# Designing a minibinder against an ArsR/SmtB family transcription factor

The target is an ArsR/SmtB family transcription factor from Alphaproteobacteria.

Target sequence: MSSQPKIAGRTSTPMRPADPDPFLLSGLTAIADPTRLRILTALREGHEACREIEGYVGIHVSDLARVVAMTQPAVSQHLARLRQAGLVKVTRKGQYAYYLRDEGALARLRKAIATI

Starting binder: NKKIDKLFKKFQRFLKRMAKRAPPDSKKMKKLMRKALKKMKKAKKKAMKEAKNPKSSKKAFKKFKKKVQSTQQKLFIEKLILKMRKEKKKSSQ

Backbone model:
């Protein structure tokens, strides 16, 4: 029985660019809004100004509404979009919801942007 | 009672840092900070009075601490509102 020589030759398939990180698209979509950018700015400044206040858990949704000059239901819709994209965290203190930026998620988004 | 006094001094330093780092850009913010200090002086006086009774001293400090923290947050929020209002005016001109 003759053994066939093993043919190592094969044409390389052209390399496809890797599909974008799905988080890049969802993150960019979530921040592509003037109100949501203002919310993220307010949350960043809150952390910077208040990090020395013991027990600081973020900005209450009613205060965010005042800061961006919108109704609380309207701001809640924007916060839901940011939360669904993983860019903000919510902390409940009693019946109140407080929001912080997810700094790890935002760092990941910045890193993903840098690849394009 | 030393704790209450220390916490009030910490609040005064917070007001000074707030004024230095980003000076109030309006008379409204200066008024708000003055009102907050007056309110905290009153709250300190009340807390010191309540703390004279050893049975209520711990509760008096905890109550005052919460008031300091909420006042600091309120001042920050009002500063943000004024900043965001000013930025909106610029873009509409």
């Amino acid at each position: 029985m003759s053994s066939q020589p093993k043919i190592a030759g094969r044409t390389s398939t052209p390399m496809r660019p890797a599909d974008p990180d799905p988080f890049l698209l969802s993150g960019l979509t979530a921040i592509a809004d003037p109100t949501r950018l203002r919310i993220l700015t307010a949350l960043r400044e809150g952390h910077e100004a208040c990090r020395e206040i013991e027990g600081y858990v973020g900005i209450h949704v009613s205060d965010l509404a005042r800061v961006v000059a919108m109704t609380q239901p309207a701001v809640s819709q924007h916060l839901a979009r940011l939360r669904q994209a993983g860019l903000v965290k919510v902390t409940r203190k009693g019946q109140y919801a407080y929001y912080l930026r997810d700094e790890g998620a935002l760092a990941r988004l910045r890193k993903a942007i840098a690849t394009i | 009672n030393k704790k209450i006094d220390k916490l009030f001094k910490k609040f005064q330093r917070f007001l000074k840092r707030m004024a230095k780092r980003a000076p109030p850009d309006s008379k409204k913010m200066k008024k708000l900070m003055r009102k907050a200090l007056k309110k905290m002086k009153k709250a300190k006086k009340k807390a010191m009075k309540e703390a004279k009774n050893p049975k209520s001293s711990k509760k008096a400090f905890k109550k005052f601490k919460k008031k300091v923290q909420s006042t600091q947050q309120k001042l920050f929020i009002e500063k943000l509102i004024l900043k965001m209002r000013k930025e909106k005016k610029k873009s509409s001109q």

All structures and binding outcomes here are computed predictions, not measurements.

## Arg17→Lys, Ile77→Tyr, Leu80→Val

Together, these binder substitutions are predicted to weaken binding greatly, leaving no reliable bound structure. In the starting design, Arg17 forms a salt bridge with target Glu52. On the binder's third helix, Ile77 lies against target Ile59 and Asp63, and Leu80 against target Ala42, Glu45 and Val67. Tyrosine may be too bulky and valine too short, but their effects cannot be separated.

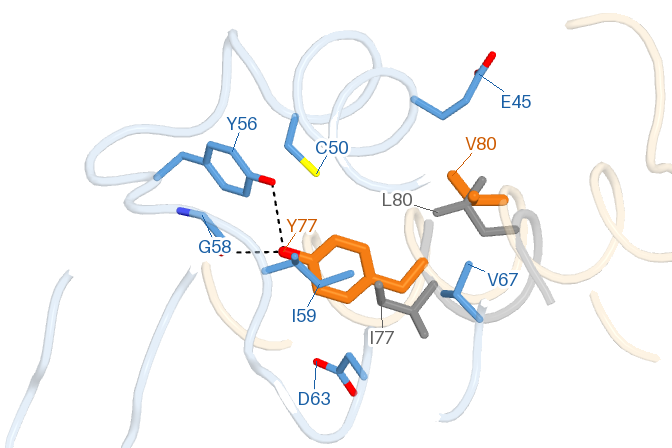
Ile77→Tyr and Leu80→Val near target Glu45, Ile59, Asp63 and Val67, with old side chains gray, new ones orange and target residues blue. Each close-up shows one of several predicted models, with close polar atoms joined by dashes; the discussion ignores those that don't recur across predictions.

## Gln72→Phe, Gln73→Leu, Leu80→Arg

Predicted affinity is lower for this mutant. Phe72 adds target Cys50 to the existing Ile53 contact, but Leu73 only grazes target Tyr56, where glutamine rested. Arg80 keeps Val67 while losing Ala42 and Glu45, and binder Phe76 loses target Ala49 and Cys50. A long, charged side chain probably suits leucine's largely nonpolar site poorly.

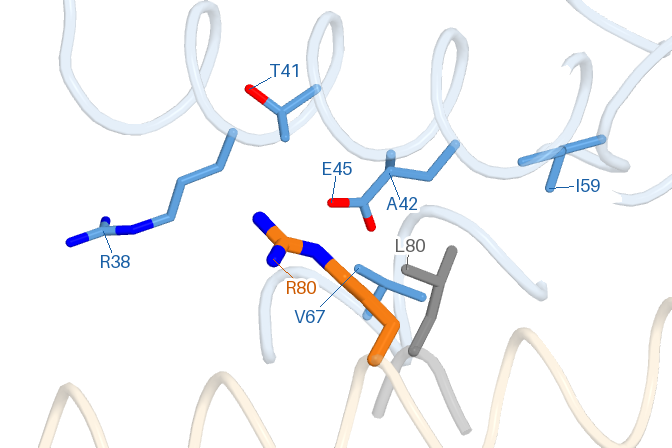
Leu80→Arg beside target Ala42, Glu45 and Val67.

## Ile77→Phe, Lys83→Ile

This pair is predicted to be very harmful, and no dependable complex emerges. Isoleucine cannot replace the salt bridge between binder Lys83 and target Glu45, while phenylalanine may crowd target Ile59 and Asp63. Either could be responsible.

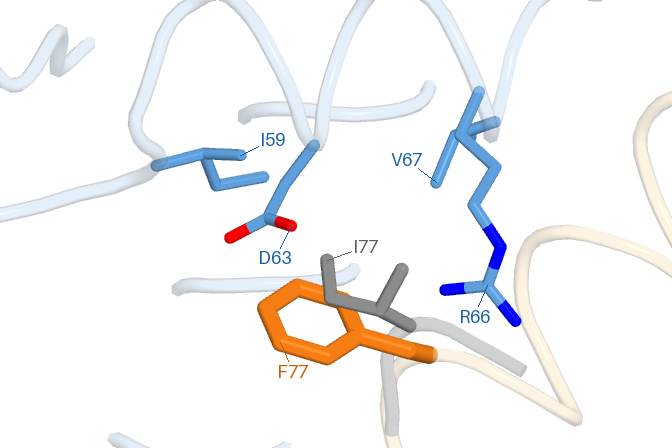
Ile77→Phe beside target Ile59 and Asp63.

## Ile77→Met, Glu78→Ile, Lys83→Ala

Predicted affinity is far lower with these substitutions, and the binder's placement becomes uncertain. The mutant gives up the charges that pair binder Glu78 with target Arg66 and binder Lys83 with target Glu45. It also trades branched Ile77 for a longer, more flexible side chain.

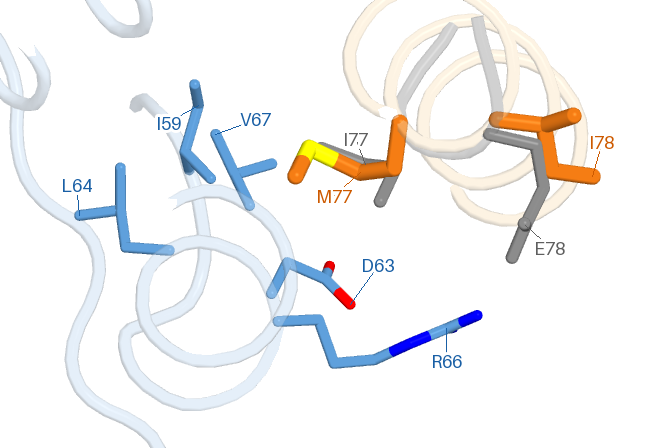
Ile77→Met and Glu78→Ile near target Ile59, Asp63 and Arg66.

## Lys65→Ala, Gln72→Phe, Gln73→Glu

This combination is predicted to be harmless but no help, so the parent sequence stays. Ala65 loses the salt bridge to target Glu54, and Glu73 only brushes target Tyr56. Meanwhile, Phe72 extends from target Ile53 onto Ala49 and Cys50. The added nonpolar contact may offset the losses.

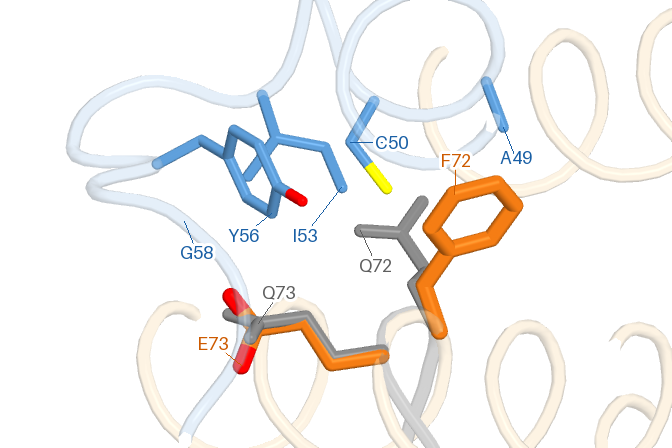
Gln72→Phe and Gln73→Glu near target Ala49, Cys50, Ile53 and Tyr56.

## Ile77→Leu, Lys88→Val

These substitutions are predicted to weaken binding sharply, with no trustworthy docked structure. Binder Lys88 has no lasting target contact in the parent sequence, so suspicion falls on position 77. Leucine matches isoleucine in size but branches farther from the backbone, suggesting that shape matters against target Ile59 and Asp63.

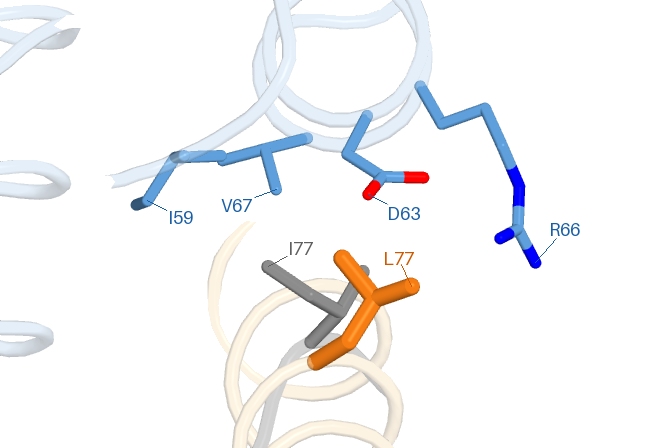
Ile77→Leu beside target Ile59 and Asp63.

## Phe76→Pro, Leu80→Val, Met84→Lys

Predicted affinity is much lower, and this mutant finds no convincing binding position. The original residues form a hydrophobic stripe along the third helix: Phe76 covers target Glu45, Gly46, Ala49, Cys50 and Ile59, and Met84 covers target Arg38, Thr41, Ala42 and Val67. Proline removes the ring and tends to disrupt helices, valine shortens the stripe's middle residue, and lysine brings positive charge toward Arg38.

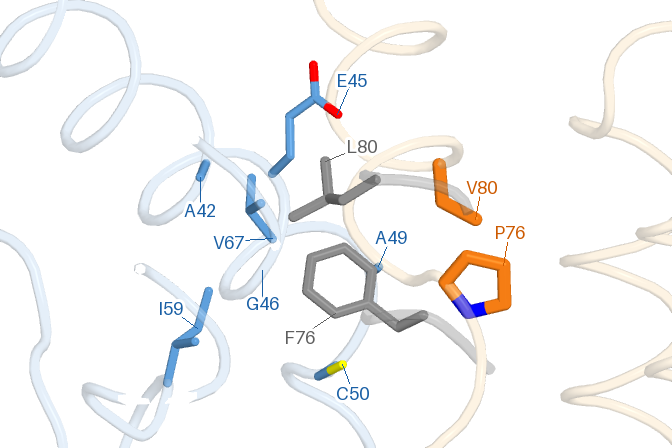
Phe76→Pro and Leu80→Val, overlaid on the earlier design's pose, near target Ala42, Glu45, Ala49 and Val67.

## Gln69→Asn, Lys79→Leu, Met84→Phe

This set is predicted to strengthen binding, and the mutant becomes the parent sequence. Phe84 meets the same target residues as methionine (Arg38, Thr41, Ala42 and Val67), perhaps fitting them better with its rigid ring. Asn69 loses glutamine's hydrogen bond to the target Glu54 backbone, position 79 stays off the interface, and binder Phe14 gains target Ile53. Phe84 is a plausible contributor, though it is not tested alone.

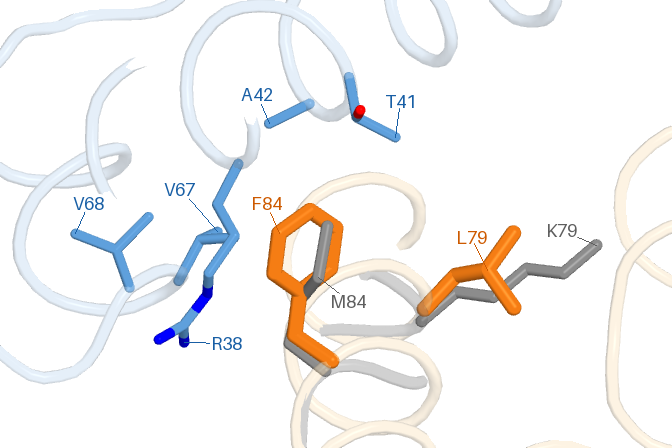
Met84→Phe and Lys79→Leu, with target Arg38, Thr41, Ala42 and Val67.

## Lys10→Gln, Arg13→Met, Lys65→Arg

Predicted affinity is essentially unchanged, and these substitutions are not kept. Arg65 preserves the salt bridge to target Glu54, while position 10 has no stable contact before or after. Met13 loses a salt bridge to target Glu52, which therefore seems dispensable here.

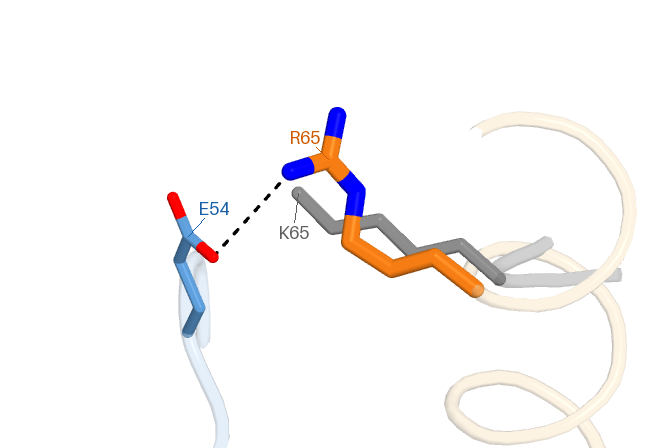
Lys65→Arg beside target Glu54.

## Arg13→Gln, Ile81→Arg

This pair is predicted to be harmful. Binder Ile81 rests on target Arg66 and Val67, whereas Arg81 keeps Val67 but places its positive charge near Arg66. Gln13 gives up the Glu52 salt bridge, but the previous mutant tolerated that loss, so charge repulsion is the likelier cause.

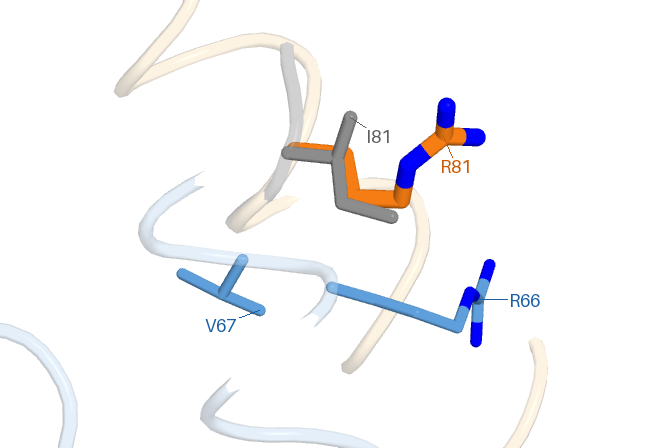
Ile81→Arg beside target Arg66 and Val67.

## Ile77→Thr, Phe84→Trp

These substitutions are predicted to weaken binding. Thr77 still meets target Asp63, and Trp84 retains phenylalanine's partners while adding target Val68. Binder Phe14 moves from target Ile53 to Ala49. The contacts offer no clear explanation, although threonine has less nonpolar surface and tryptophan may be oversized.

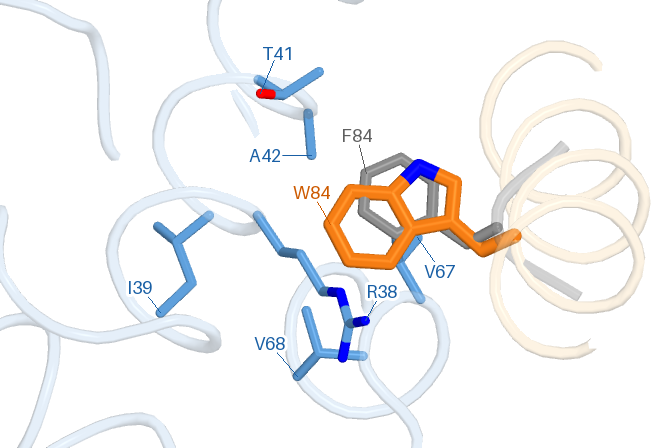
Phe84→Trp among target Arg38, Thr41, Ala42, Val67 and Val68.

## Asn69→Asp, Leu80→Val

Predicted affinity is far lower for this mutant. Val80 keeps target Ala42 and Val67 but no longer reaches Glu45, and binder Phe14 loses target Ile53. Asp69 is as peripheral as asparagine, though it adds negative charge near the target's acidic loop. The shortened side chain at 80 may leave a gap in the interface.

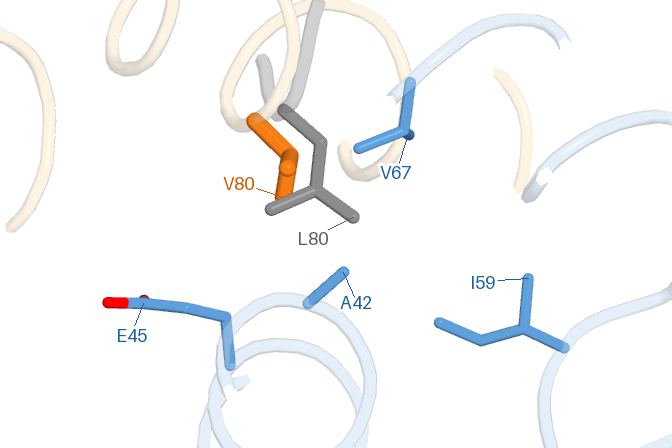
Leu80→Val beside target Ala42, Glu45 and Val67.

## Arg13→His, Leu80→Phe

This combination is predicted to be very harmful. His13 loses the salt bridge to target Glu52. Phe80 keeps leucine's partners and adds target Thr41, but neighboring binder Phe84 loses both Thr41 and Ala42. The larger residue appears to gain its contact at its neighbor's expense.

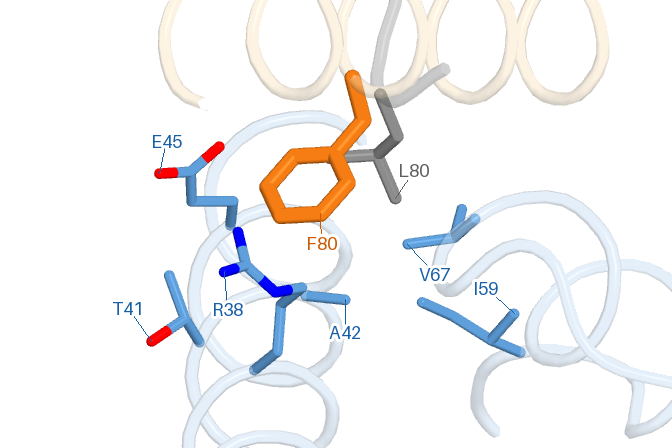
Leu80→Phe among target Thr41, Ala42, Glu45 and Val67.

## Gln73→His, Leu80→Ile

Predicted affinity is lower with this pair. His73 gains a hydrogen bond to target Asp63, Ile80 meets the same residues as leucine, and binder Lys65 lies less closely against target Glu54. These small changes do not readily account for the result, though isoleucine's branching may fit position 80 less well.

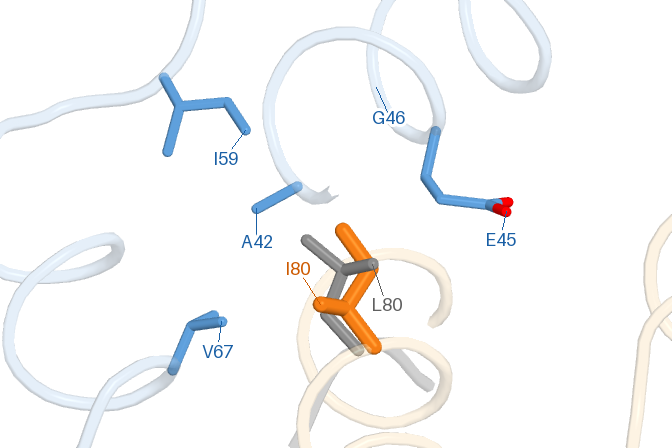
Leu80→Ile beside target Ala42, Glu45 and Val67.

## Lys10→His, Glu78→Trp, Phe84→Trp

Together these are predicted to weaken binding. His10 gains a hydrogen bond to target Glu52, but binder Arg17 loses its salt bridge there. Trp78 forfeits the salt bridge to target Arg66, and Trp84 keeps target Arg38 and Val67 while losing Thr41 and Ala42. Lost charge pairing and a poorly seated ring could both contribute.

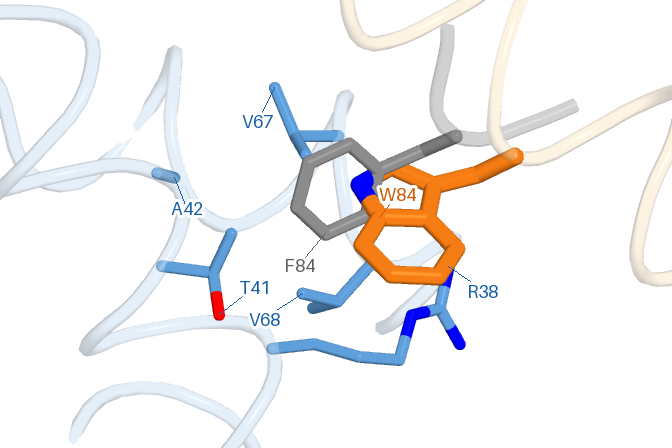
Phe84→Trp near target Arg38, Thr41, Ala42 and Val67.

## Arg17→Ala, Gln73→Ile

This pair is predicted to be helpful, and both substitutions enter the parent sequence. Gln73 had only skimmed target Tyr56, whereas Ile73 settles against both Ile53 and Tyr56, and binder Asn69 now also rests on Ile53. Ala17 gives up a salt bridge to target Glu52 and a hydrogen bond to the Ala49 backbone. Covering the hydrophobic loop residues plausibly outweighs those polar losses.

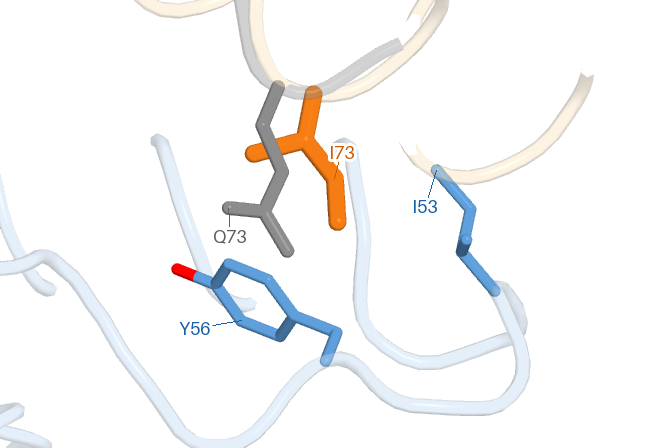
Gln73→Ile beside target Ile53 and Tyr56.

## Ser26→Ala, Lys27→Pro, Glu78→Asp

Predicted affinity is higher, so these substitutions are carried forward. The shorter Asp78 retains the salt bridge to target Arg66, and binder Lys83 now lies against target Glu45. Positions 26 and 27, where a binder loop enters the second helix, make no persistent target contact. Proline might steady that junction, but the source of the gain is unclear.

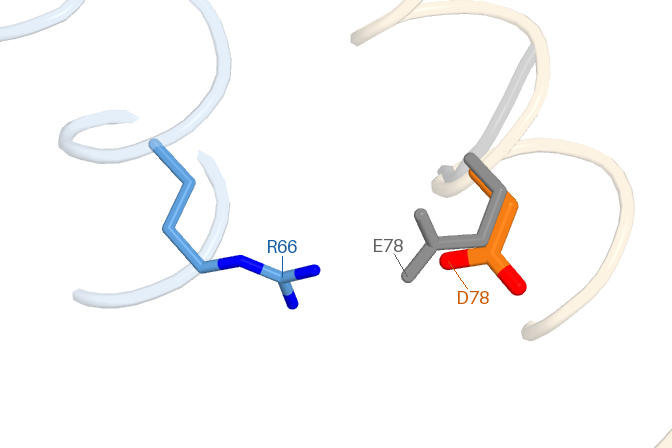
Glu78→Asp beside target Arg66.

## Arg21→Phe, Leu80→Ile, Phe84→Trp

This mutant is predicted to weaken binding substantially. Phe21 loses arginine's contacts with target Glu48 and Ala49, Ile80 loses target Val67, and Trp84 loses target Ala42. Binder Lys83 also lies less snugly against target Glu45. Reshaping adjacent turns of the helix may spoil their joint fit.

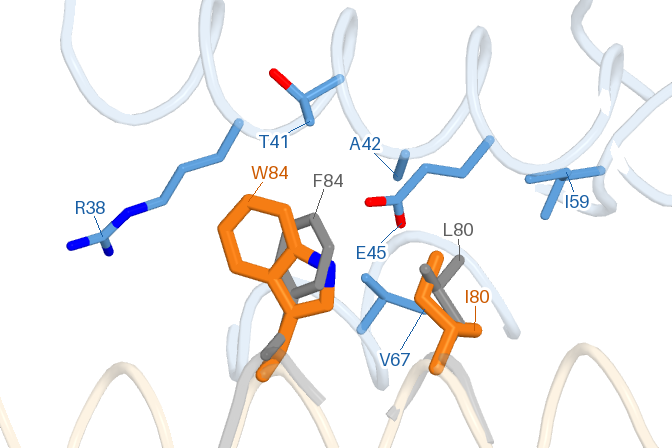
Phe84→Trp and Leu80→Ile near target Arg38, Thr41, Ala42 and Val67.

## Gln72→Ile, Ile77→Glu, Lys88→Glu

These substitutions are predicted to be severely harmful, and no credible complex forms. In the parent sequence, Gln72 rests on target Ile53 and Lys88 only grazes target Ala69. Glu77 is the leading suspect, since it would put negative charge beside target Asp63 and hydrophobic Ile59.

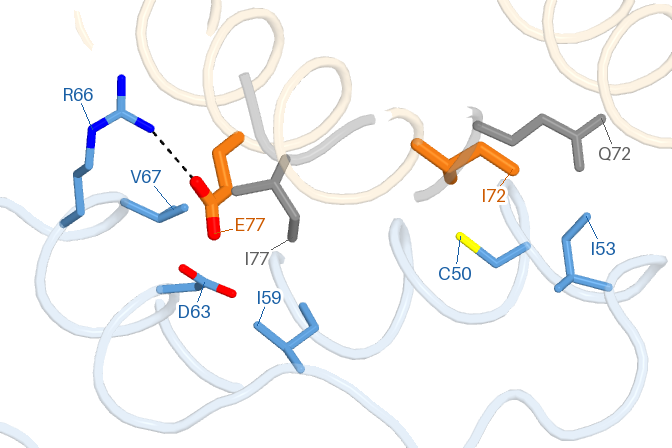
Ile77→Glu and Gln72→Ile near target Ile53, Ile59 and Asp63.

## The final design

The best design carries Arg17→Ala, Ser26→Ala, Lys27→Pro, Gln69→Asn, Gln73→Ile, Glu78→Asp, Lys79→Leu and Met84→Phe. Its predicted affinity is far higher than the starting binder's, and its interface is modelled with confidence.

Final binder: NKKIDKLFKKFQRFLKAMAKRAPPDAPKMKKLMRKALKKMKKAKKKAMKEAKNPKSSKKAFKKFKKKVNSTQIKLFIDLLILKFRKEKKKSSQ

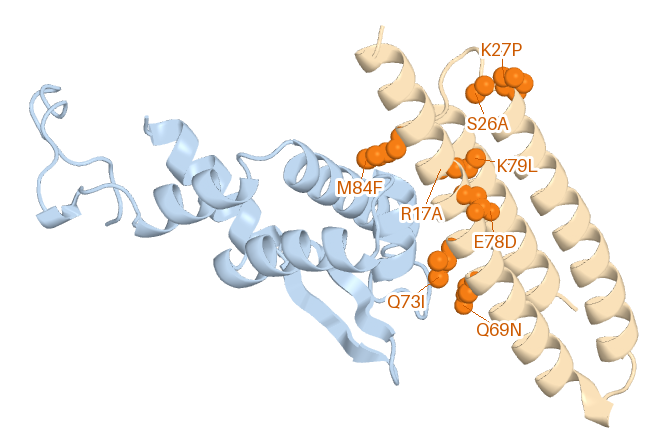
The final complex, with the target pale blue, the binder pale orange and side chains that differ from the start as orange spheres.

## What this target wants from a binder

The predictions favor a closely fitted hydrophobic face on the binder's third helix. Ile73 covers target Ile53 and Tyr56, Phe76 lies across target Glu45, Gly46, Ala49 and Cys50, and Ile77 meets target Ile59 and Asp63. Leu80, Ile81 and Phe84 surround target Val67, with Phe84 extending to Arg38, Thr41 and Ala42.

Shape seems to matter as much as hydrophobicity. Every mutant replacing Ile77 or Leu80 has lower predicted affinity, even with an isomer, although each carries other substitutions too. At 77, only threonine, branched like isoleucine, preserves a credible complex. At 84, the predictions favor phenylalanine over tryptophan.

Around this face, they favor complementary charges: an acid at 78 for target Arg66, and lysine at 83 for target Glu45. Salt bridges to target Glu52 and Glu54 appear more expendable. The predictions argue against proline within the contact helix, charged residues at 80 or 84, an acid at 77 beside target Asp63, and a positive charge at 81 beside target Arg66.